# Side-chain swaps in a minibinder against a MarR family regulator

The surface covered by the binder lay mainly near the amino terminus of the target, a MarR family winged helix-turn-helix transcriptional regulator from Pseudomonadota. There, helical segments and a short loop presented tyrosines and aliphatic side chains beside several arginines.

Target sequence: MIQHVPYWSYVVLPALLRRARTTYGDAMRKALAAVGCEDMPRNGLYVVGALSHGDLKLGDIIAQLGVSKQAGGQLVDALVLRGYVERAVDPEDRRRFVLTLTDRGRRAAAAQAIARDAIDEELIERLGEDKVMHAREVLGTLIDLRREGADAGQ

Starting binder, 87 residues: GPTVDELTDMFFALVKEYANNPGMTAEERISQVEQLGAVAEGLAQIIEDARAADDIDEEEIEDAQFILLGTLDFMAFMLRKYPSDFQ

The two are predicted to dock like this:
Amino acid sequence: MIQHVPYWSYVVLPALLRRARTTYGDAMRKALAAVGCEDMPRNGLYVVGALSHGDLKLGDIIAQLGVSKQAGGQLVDALVLRGYVERAVDPEDRRRFVLTLTDRGRRAAAAQAIARDAIDEELIERLGEDKVMHAREVLGTLIDLRREGADAGQ
Amino acid sequence: GPTVDELTDMFFALVKEYANNPGMTAEERISQVEQLGAVAEGLAQIIEDARAADDIDEEEIEDAQFILLGTLDFMAFMLRKYPSDFQ
């Protein structure tokens, strides 16, 4: 049997990670286009996905994205303008806003989740649950290394 | 000029061509490194242009930087593995 060296053996992991996530992004954007949501801002799908699990405050979104208050506010403004998200006064603190999905936002959240899940299922079908779980361990470890580095730099 | 996505496609096509052709000649390897150099120059130009812009796109810069890293690393691998090709 001839040994094959797959192409990804020649590519450093940061470049592989950058390219591999495009598979999810392309599939999710295609799904959004299919339901009339093609004007979704680039980082908007993360906000819409987070809001599908419950209402969030602007501060939570800014923290999750790791962006400035200005950039986070601009993103939310774009989502409101395009009809994915609406602001409501926080019933527990009338000086703050809670963000909620509109009907269009819920449609977008469902479409992108289906596309993401379909890719996850394809990976499991091709590779088996064990290999997919090992890949998740690698990614989780990378996340932990970043947090440990940040703590050490304090 | 080419986008980060187009230059990324070119990089991976070159890596796949190398991986799928164990009989690649020295002339073909030299051509590969020349094309990789062009990809690297394009990515470096995108980074420079983005940093000079009034509204800096930090995500575009980071994307280009990771692919540039991969491109330079693969070029270095080729130069190290085939030193007589590039004397």

The binder met this surface with its first and third helices. All structures and effects on binding described here were computed, not measured. In each round, a script made the swaps named in the heading to the best binder so far, called the template.

## Round 1: valine in place of Phe12, isoleucine in place of Phe66

If the binder took on these swaps, its engagement with the target was predicted to be impaired, so the template stood. In helix 1, Phe12 had nestled against the target's Tyr7, Val11, Leu16 and Arg19, whereas valine only grazed Tyr7. In helix 3, Ile66 kept the contacts with target Pro14 and Arg18 and added Ala15. Losing the ring at position 12 seemed the likelier cause.

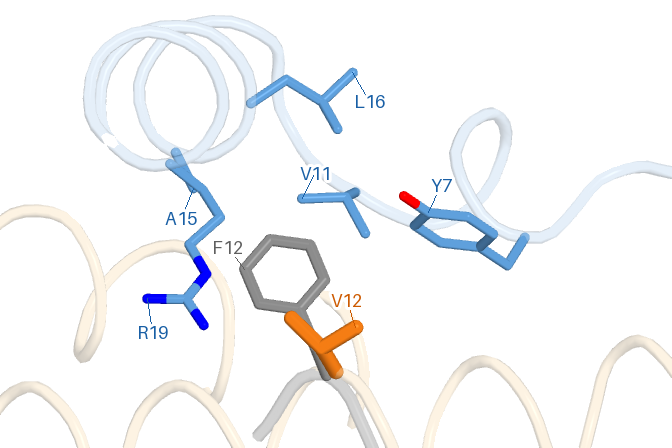
Valine in place of Phe12 beside target Tyr7, Val11, Ala15, Leu16 and Arg19, with the old side chain gray, the new one orange and target residues blue. Throughout, dashed lines are the polar contacts of just the one model drawn; only those that persist from model to model count as bonds in the text.

## Round 2: tyrosine in place of Asp63, tryptophan in place of Gly70

According to the prediction, this variant bound far worse than the template, and it was discarded. In helix 3, Asp63 had formed a salt bridge with the target's Arg18, and Gly70 had lain just within reach of target Val12 and Ala15. No reliable pose emerged, so lost charge pairing and crowding remained conjectures.

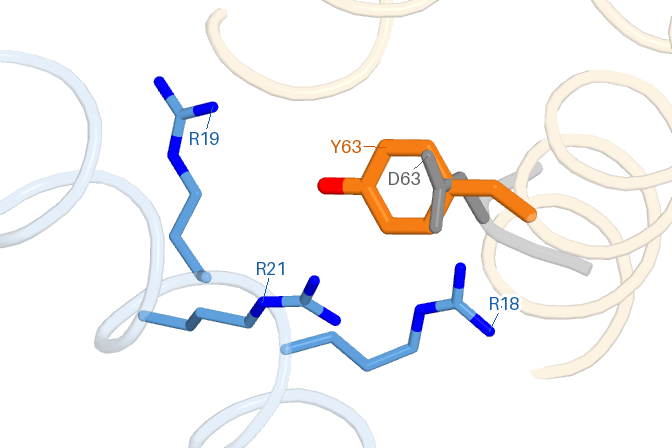
Tyrosine in place of Asp63, with target Arg18, Arg19 and Arg21.

## Round 3: phenylalanine in place of Lys16, tyrosine in place of Phe77

Should both swaps be made, the prediction ran, recognition would continue essentially unaltered, and neither was kept. Phe16 in helix 1 rested on the target's Tyr7 as lysine had, and Tyr77 in helix 3 preserved the contact with target Tyr10.

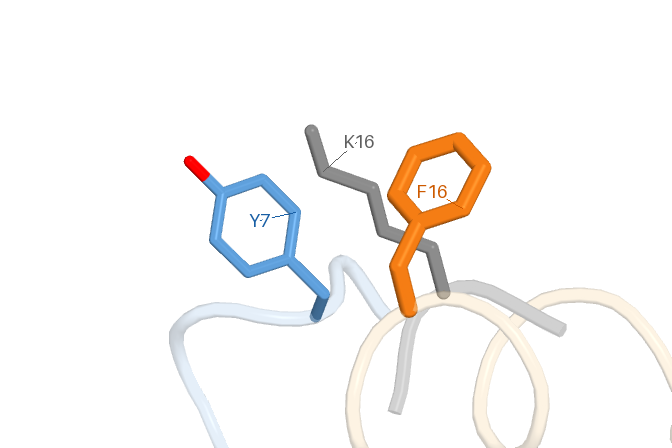
Phenylalanine in place of Lys16, with target Tyr7.

## Round 4: valine in place of Lys16, isoleucine in place of Ala19

Carrying these helix 1 swaps, the binder was predicted to bind less readily, and the template stayed. Val16 still met the target's Tyr7, and Ile19, like alanine, met both Tyr7 and Tyr10. However, the binder's Val15 lost contact with Tyr10, suggesting that the branched side chains had disturbed the helix's fit.

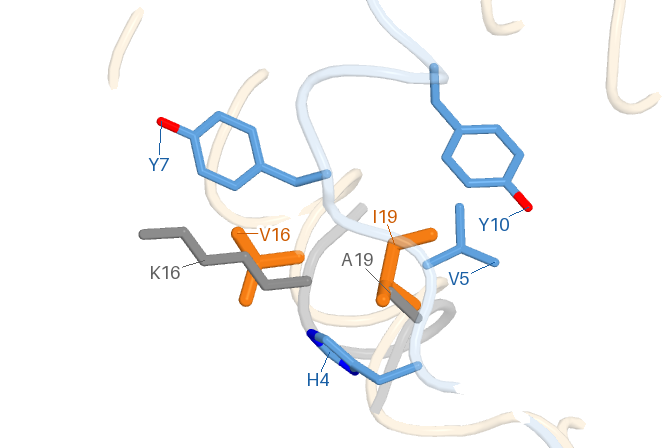
Isoleucine in place of Ala19 and valine in place of Lys16, with target His4, Val5, Tyr7 and Tyr10.

## Round 5: leucine in place of Glu59, aspartate in place of Phe66

If the binder adopted this helix 3 pair, its engagement was expected to be enhanced, and the variant became the template. Glu59 had formed salt bridges with the target's Arg21 and Arg42; leucine instead lay against target Asn43 and Val67. Asp66 retained the ring's contacts with target Pro14 and Arg18, and the binder's Glu58 gained a hydrogen bond to target Ser68. Either new nonpolar packing or an acid near Arg18 could have been responsible.

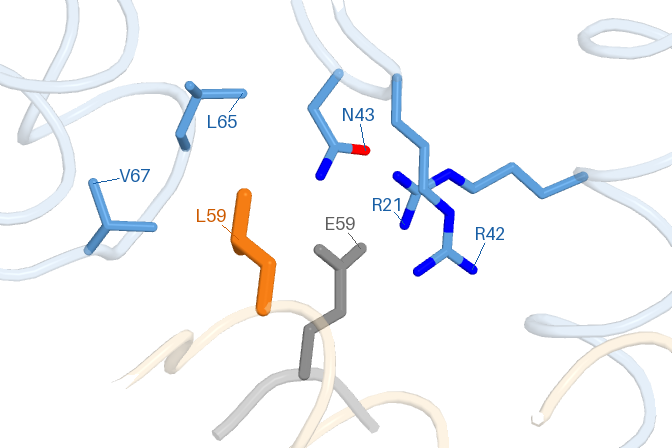
Leucine in place of Glu59, with target Arg21, Arg42, Asn43, Leu65 and Val67.

## Round 6: aspartate in place of Val4, leucine in place of Glu60

The prediction had this variant binding better than the template, which it replaced. Val4 in helix 1 had made no persistent contact, but aspartate formed salt bridges with the target's Arg18 and Arg42. Position 60 in helix 3 only brushed Arg42 before and after, while binder Glu58 settled against target Ser68. Charge complementarity at position 4 was the plausible explanation, although that swap was not tested alone.

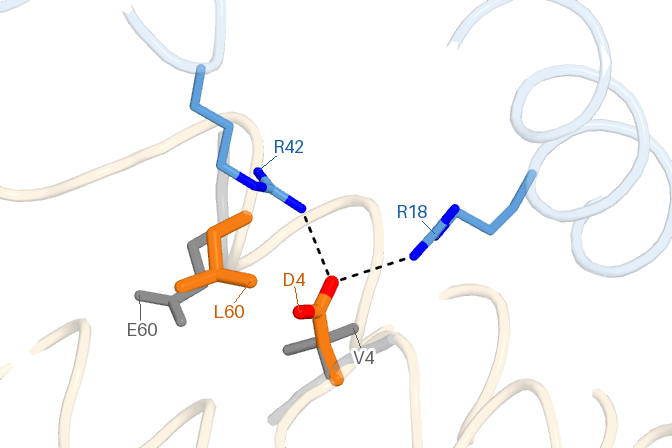
Aspartate in place of Val4 and leucine in place of Glu60, with target Arg18 and Arg42.

## Round 7: alanine in place of Lys16

Were this swap made, predicted recognition would remain about the same, and lysine was retained. Alanine all but lost the contact with the target's Tyr7, while binder Leu60 and Asp63 gained contacts with target Arg42. The long side chain therefore appeared dispensable.

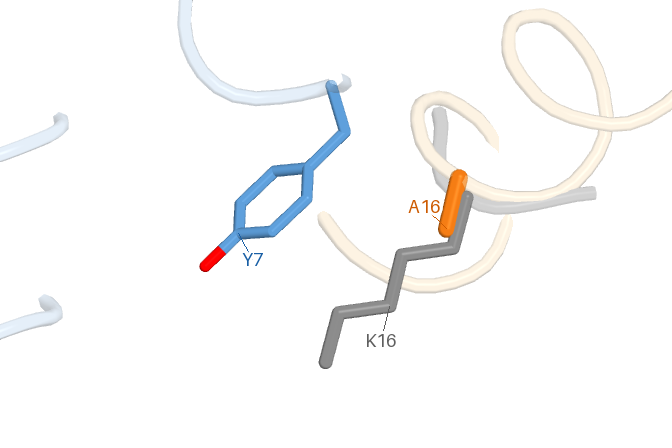
Alanine in place of Lys16, with target Tyr7.

## Round 8: glutamate in place of Val15, leucine in place of Phe77

With these swaps, the binder was predicted to bind far less readily, and both were dropped. Val15 in helix 1 had sat among the target's Tyr7, Tyr10 and Val11, and Phe77 had leaned on Tyr10. The variant could not be placed with confidence. Burying a carboxylate in that nonpolar patch was probably costly, though losing the ring may have contributed.

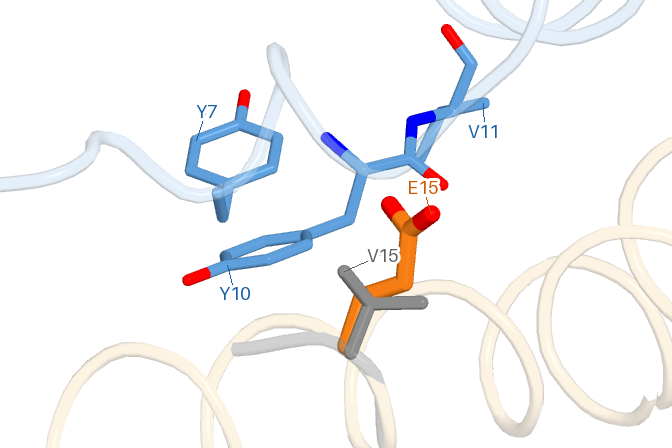
Glutamate in place of Val15, laid onto the earlier design's pose, with target Tyr7, Tyr10 and Val11.

## Round 9: tyrosine in place of Phe77

If the binder took on this swap alone, its engagement would be preserved, according to the prediction, and the template was unchanged. Either ring lay against the target's Tyr10, and the added hydroxyl brought no evident benefit.

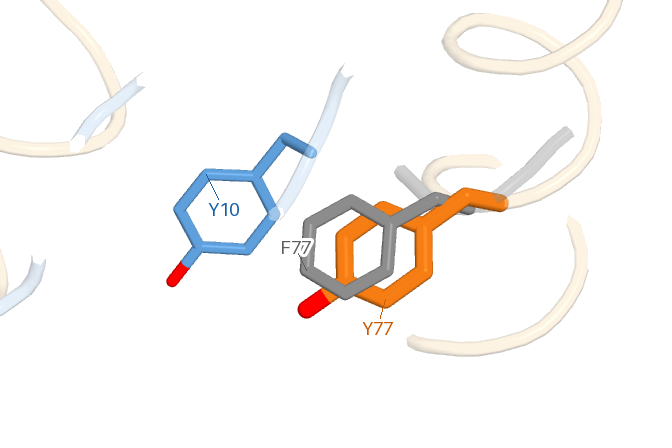
Tyrosine in place of Phe77, with target Tyr10.

## Round 10: tyrosine in place of both Asp63 and Gly70

This variant was predicted to bind far worse than the template and was set aside. Asp63 had by then paired with the target's Arg18 and Arg21; tyrosine merely rested against Arg18. Tyr70 pressed on target Val12, Pro14 and Ala15, which glycine had at most grazed. Binder Asp4 and Asp5 lost their bridges to Arg18 as Asp66 gained one, and Asp5 paired with target Arg19 but approached the like-charged Asp26. As in round 2, lost charge and added bulk could not be separated.

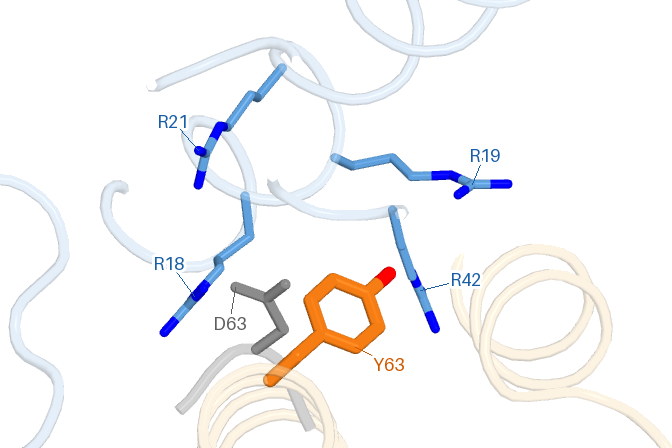
Tyrosine in place of Asp63, with target Arg18, Arg19, Arg21 and Arg42.

## Round 11: proline in place of Asp4, leucine in place of Ala19

Should these helix 1 swaps be made, recognition was forecast to deteriorate sharply, so the template held. Proline forfeited the salt bridges to the target's Arg18 and Arg42. Leu19 still touched target Tyr7 and Tyr10, but binder Val15 lost both, and binder Phe12 lost target Leu16. Charge pairing and nonpolar packing had apparently suffered together.

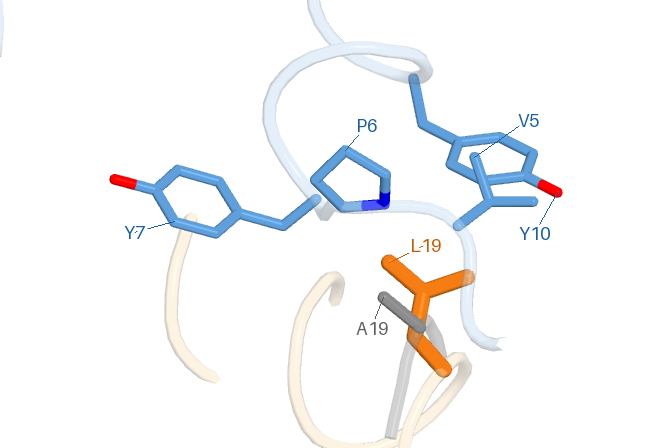
Leucine in place of Ala19, with target Val5, Pro6, Tyr7 and Tyr10.

## Round 12: leucine in place of Ala19

Bearing only this swap, the binder was predicted to bind less readily, and alanine stayed. Leucine kept alanine's contacts with the target's Tyr7 and Tyr10, but binder Val15 again lost both and binder Tyr18 lost Tyr10. New contacts from binder Leu60 and Asp63 to target Arg42 did not compensate. A larger residue seemed to prop helix 1 away from the tyrosines, consistent with round 4. The steeper decline in round 11 suggested a further cost from proline.

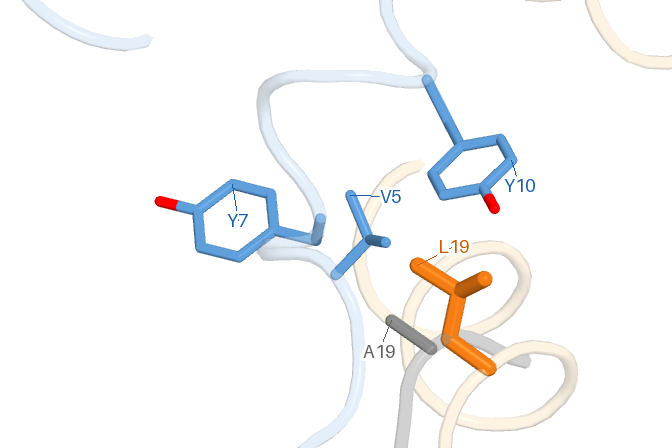
Leucine in place of Ala19, with target Val5, Tyr7 and Tyr10.

## Round 13: tryptophan in place of Phe12, phenylalanine in place of Glu58

If the binder accepted both, its computed engagement was severely impaired, and neither went forward. Trp12 touched the same target residues as phenylalanine, although binder Thr8 lost target Arg19 and binder Val15 lost target Tyr10. In helix 3, Glu58 had hydrogen-bonded to the side chain and backbone of target Ser68. Phe58, which could do neither, lay on target Val67 and Ala71, while binder Leu59 lost Val67. An oversized ring and missing hydrogen bonds were both plausible causes.

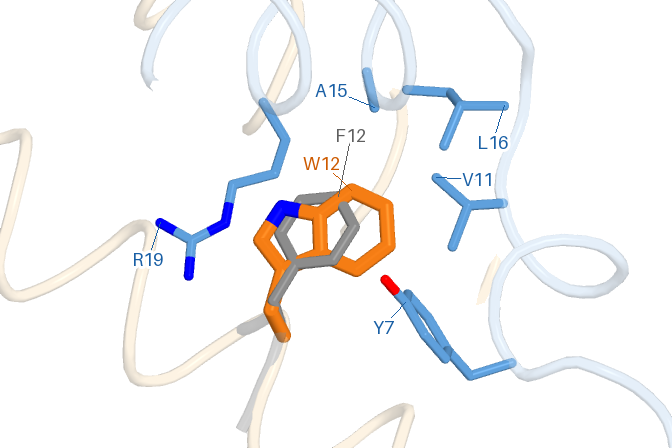
Tryptophan in place of Phe12, with target Tyr7, Val11, Ala15, Leu16 and Arg19.

## Round 14: alanine in place of Asp57, isoleucine in place of Leu60

According to the prediction, this variant bound worse than the template, which remained. Asp57, in the loop before helix 3, had hydrogen-bonded to the target's Asn43, and Leu60 had skimmed target Arg42; neither replacement made a lasting contact. Binder Ile56 reached target Ala71, but binder Glu58 lost a hydrogen bond to target Ser68. The loop may have shifted without its polar anchor.

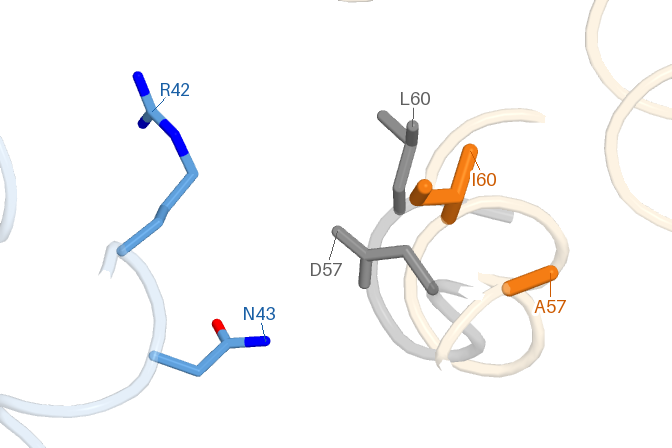
Alanine in place of Asp57 and isoleucine in place of Leu60, with target Arg42 and Asn43.

## Round 15: glutamine in place of Asp5, arginine in place of Phe12

Were these helix 1 swaps made, predicted recognition would deteriorate greatly, and they were not kept. Asp5 had paired with the target's Arg18, and Phe12 had occupied the largely nonpolar site beside target Arg19. No dependable pose was found. Removing an acid and adding a positive charge presumably suited this arginine-rich surface poorly.

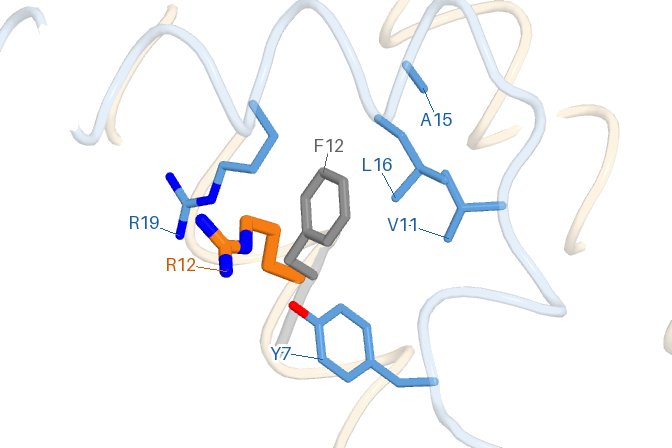
Arginine in place of Phe12, laid onto the earlier design's pose, with target Tyr7, Val11, Ala15, Leu16 and Arg19.

## Round 16: arginine in place of Glu62

With this helix 3 swap, the binder was predicted to bind more readily, and it became the template. Glutamate had scarcely reached the target's Gly66, whereas arginine hydrogen-bonded to the backbone of target Leu65 and Gly66. A long hydrogen-bond donor probably suited backbone carbonyls that a carboxylate could not satisfy. Binder Asp54 also gained a backbone hydrogen bond to target Gln74, and binder Leu60 and Asp63 engaged target Arg42.

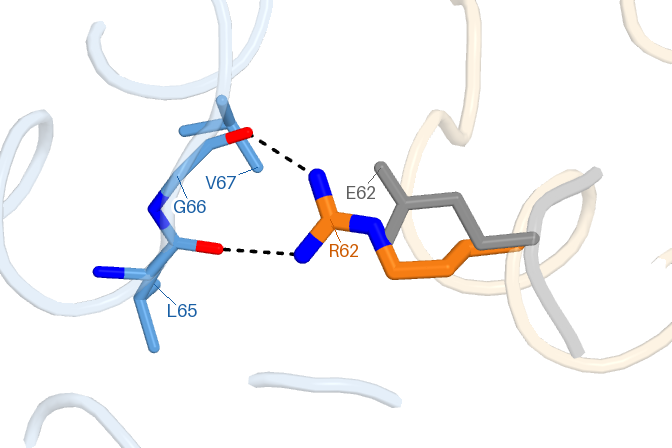
Arginine in place of Glu62, with target Leu65, Gly66 and Val67.

## Round 17: isoleucine in place of Val15, leucine in place of Glu58

If the binder took on this pair, its engagement was expected to be impaired, and the template was retained. Ile15 kept valine's contacts with the target's Tyr7, Tyr10 and Val11. Leu58 exchanged the hydrogen bonds to target Ser68 for packing on Val67. Although binder Asp66 came to rest on target Arg18, binder Asp4, Asp54 and Asp57 lost polar links to target Arg42, Gln74 and Asn43, respectively. As in round 13, the contacts implicated the loss of Glu58 without isolating it.

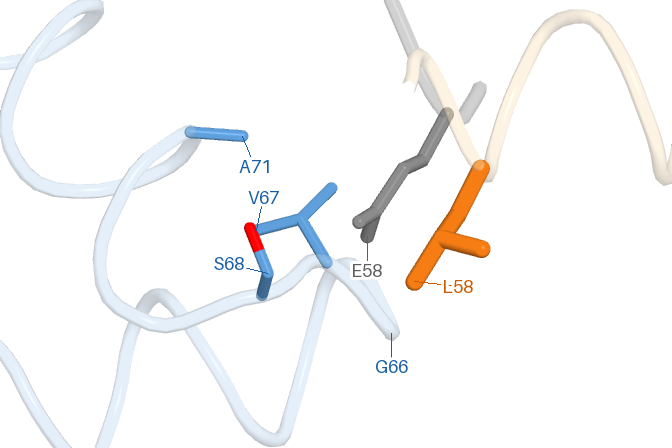
Leucine in place of Glu58, with target Gly66, Val67, Ser68 and Ala71.

## The final design and the target's preferences

The best design was that of round 16, which carried Asp4, Leu59, Leu60, Arg62 and Asp66. It had a confidently modelled interface and was predicted to bind far better than the starting binder.

Final sequence: GPTDDELTDMFFALVKEYANNPGMTAEERISQVEQLGAVAEGLAQIIEDARAADDIDELLIRDAQDILLGTLDFMAFMLRKYPSDFQ

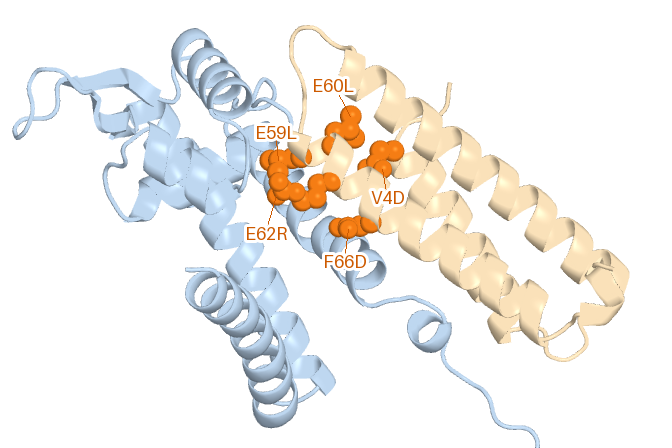
The whole final complex, with the target pale blue, the binder pale orange and side chains that differ from the start as orange spheres.

On the target's nonpolar patch around Tyr7, Tyr10 and Val11, the predictions favored a close fit: phenylalanine at binder position 12, a compact hydrophobic residue at 15 and alanine at 19. Position 77 accepted phenylalanine or tyrosine, and position 16 tolerated small and large residues. Opposite target Arg18, Arg19, Arg21 and Arg42, the favored design placed acids at binder positions 4, 5, 9 and 63, with another nearby at 66. Farther along, it used Asp57 and Glu58 for hydrogen bonds to target Asn43 and Ser68, Leu59 for packing, and Arg62 for the backbone of target Leu65 and Gly66.

The predictions argued most directly against enlarging binder Ala19. On the weaker evidence of paired swaps, they also disfavored resizing Phe12, placing charge at 12 or 15, combining rings at 63 and 70, and removing the acids at 4, 5, 57 or 58.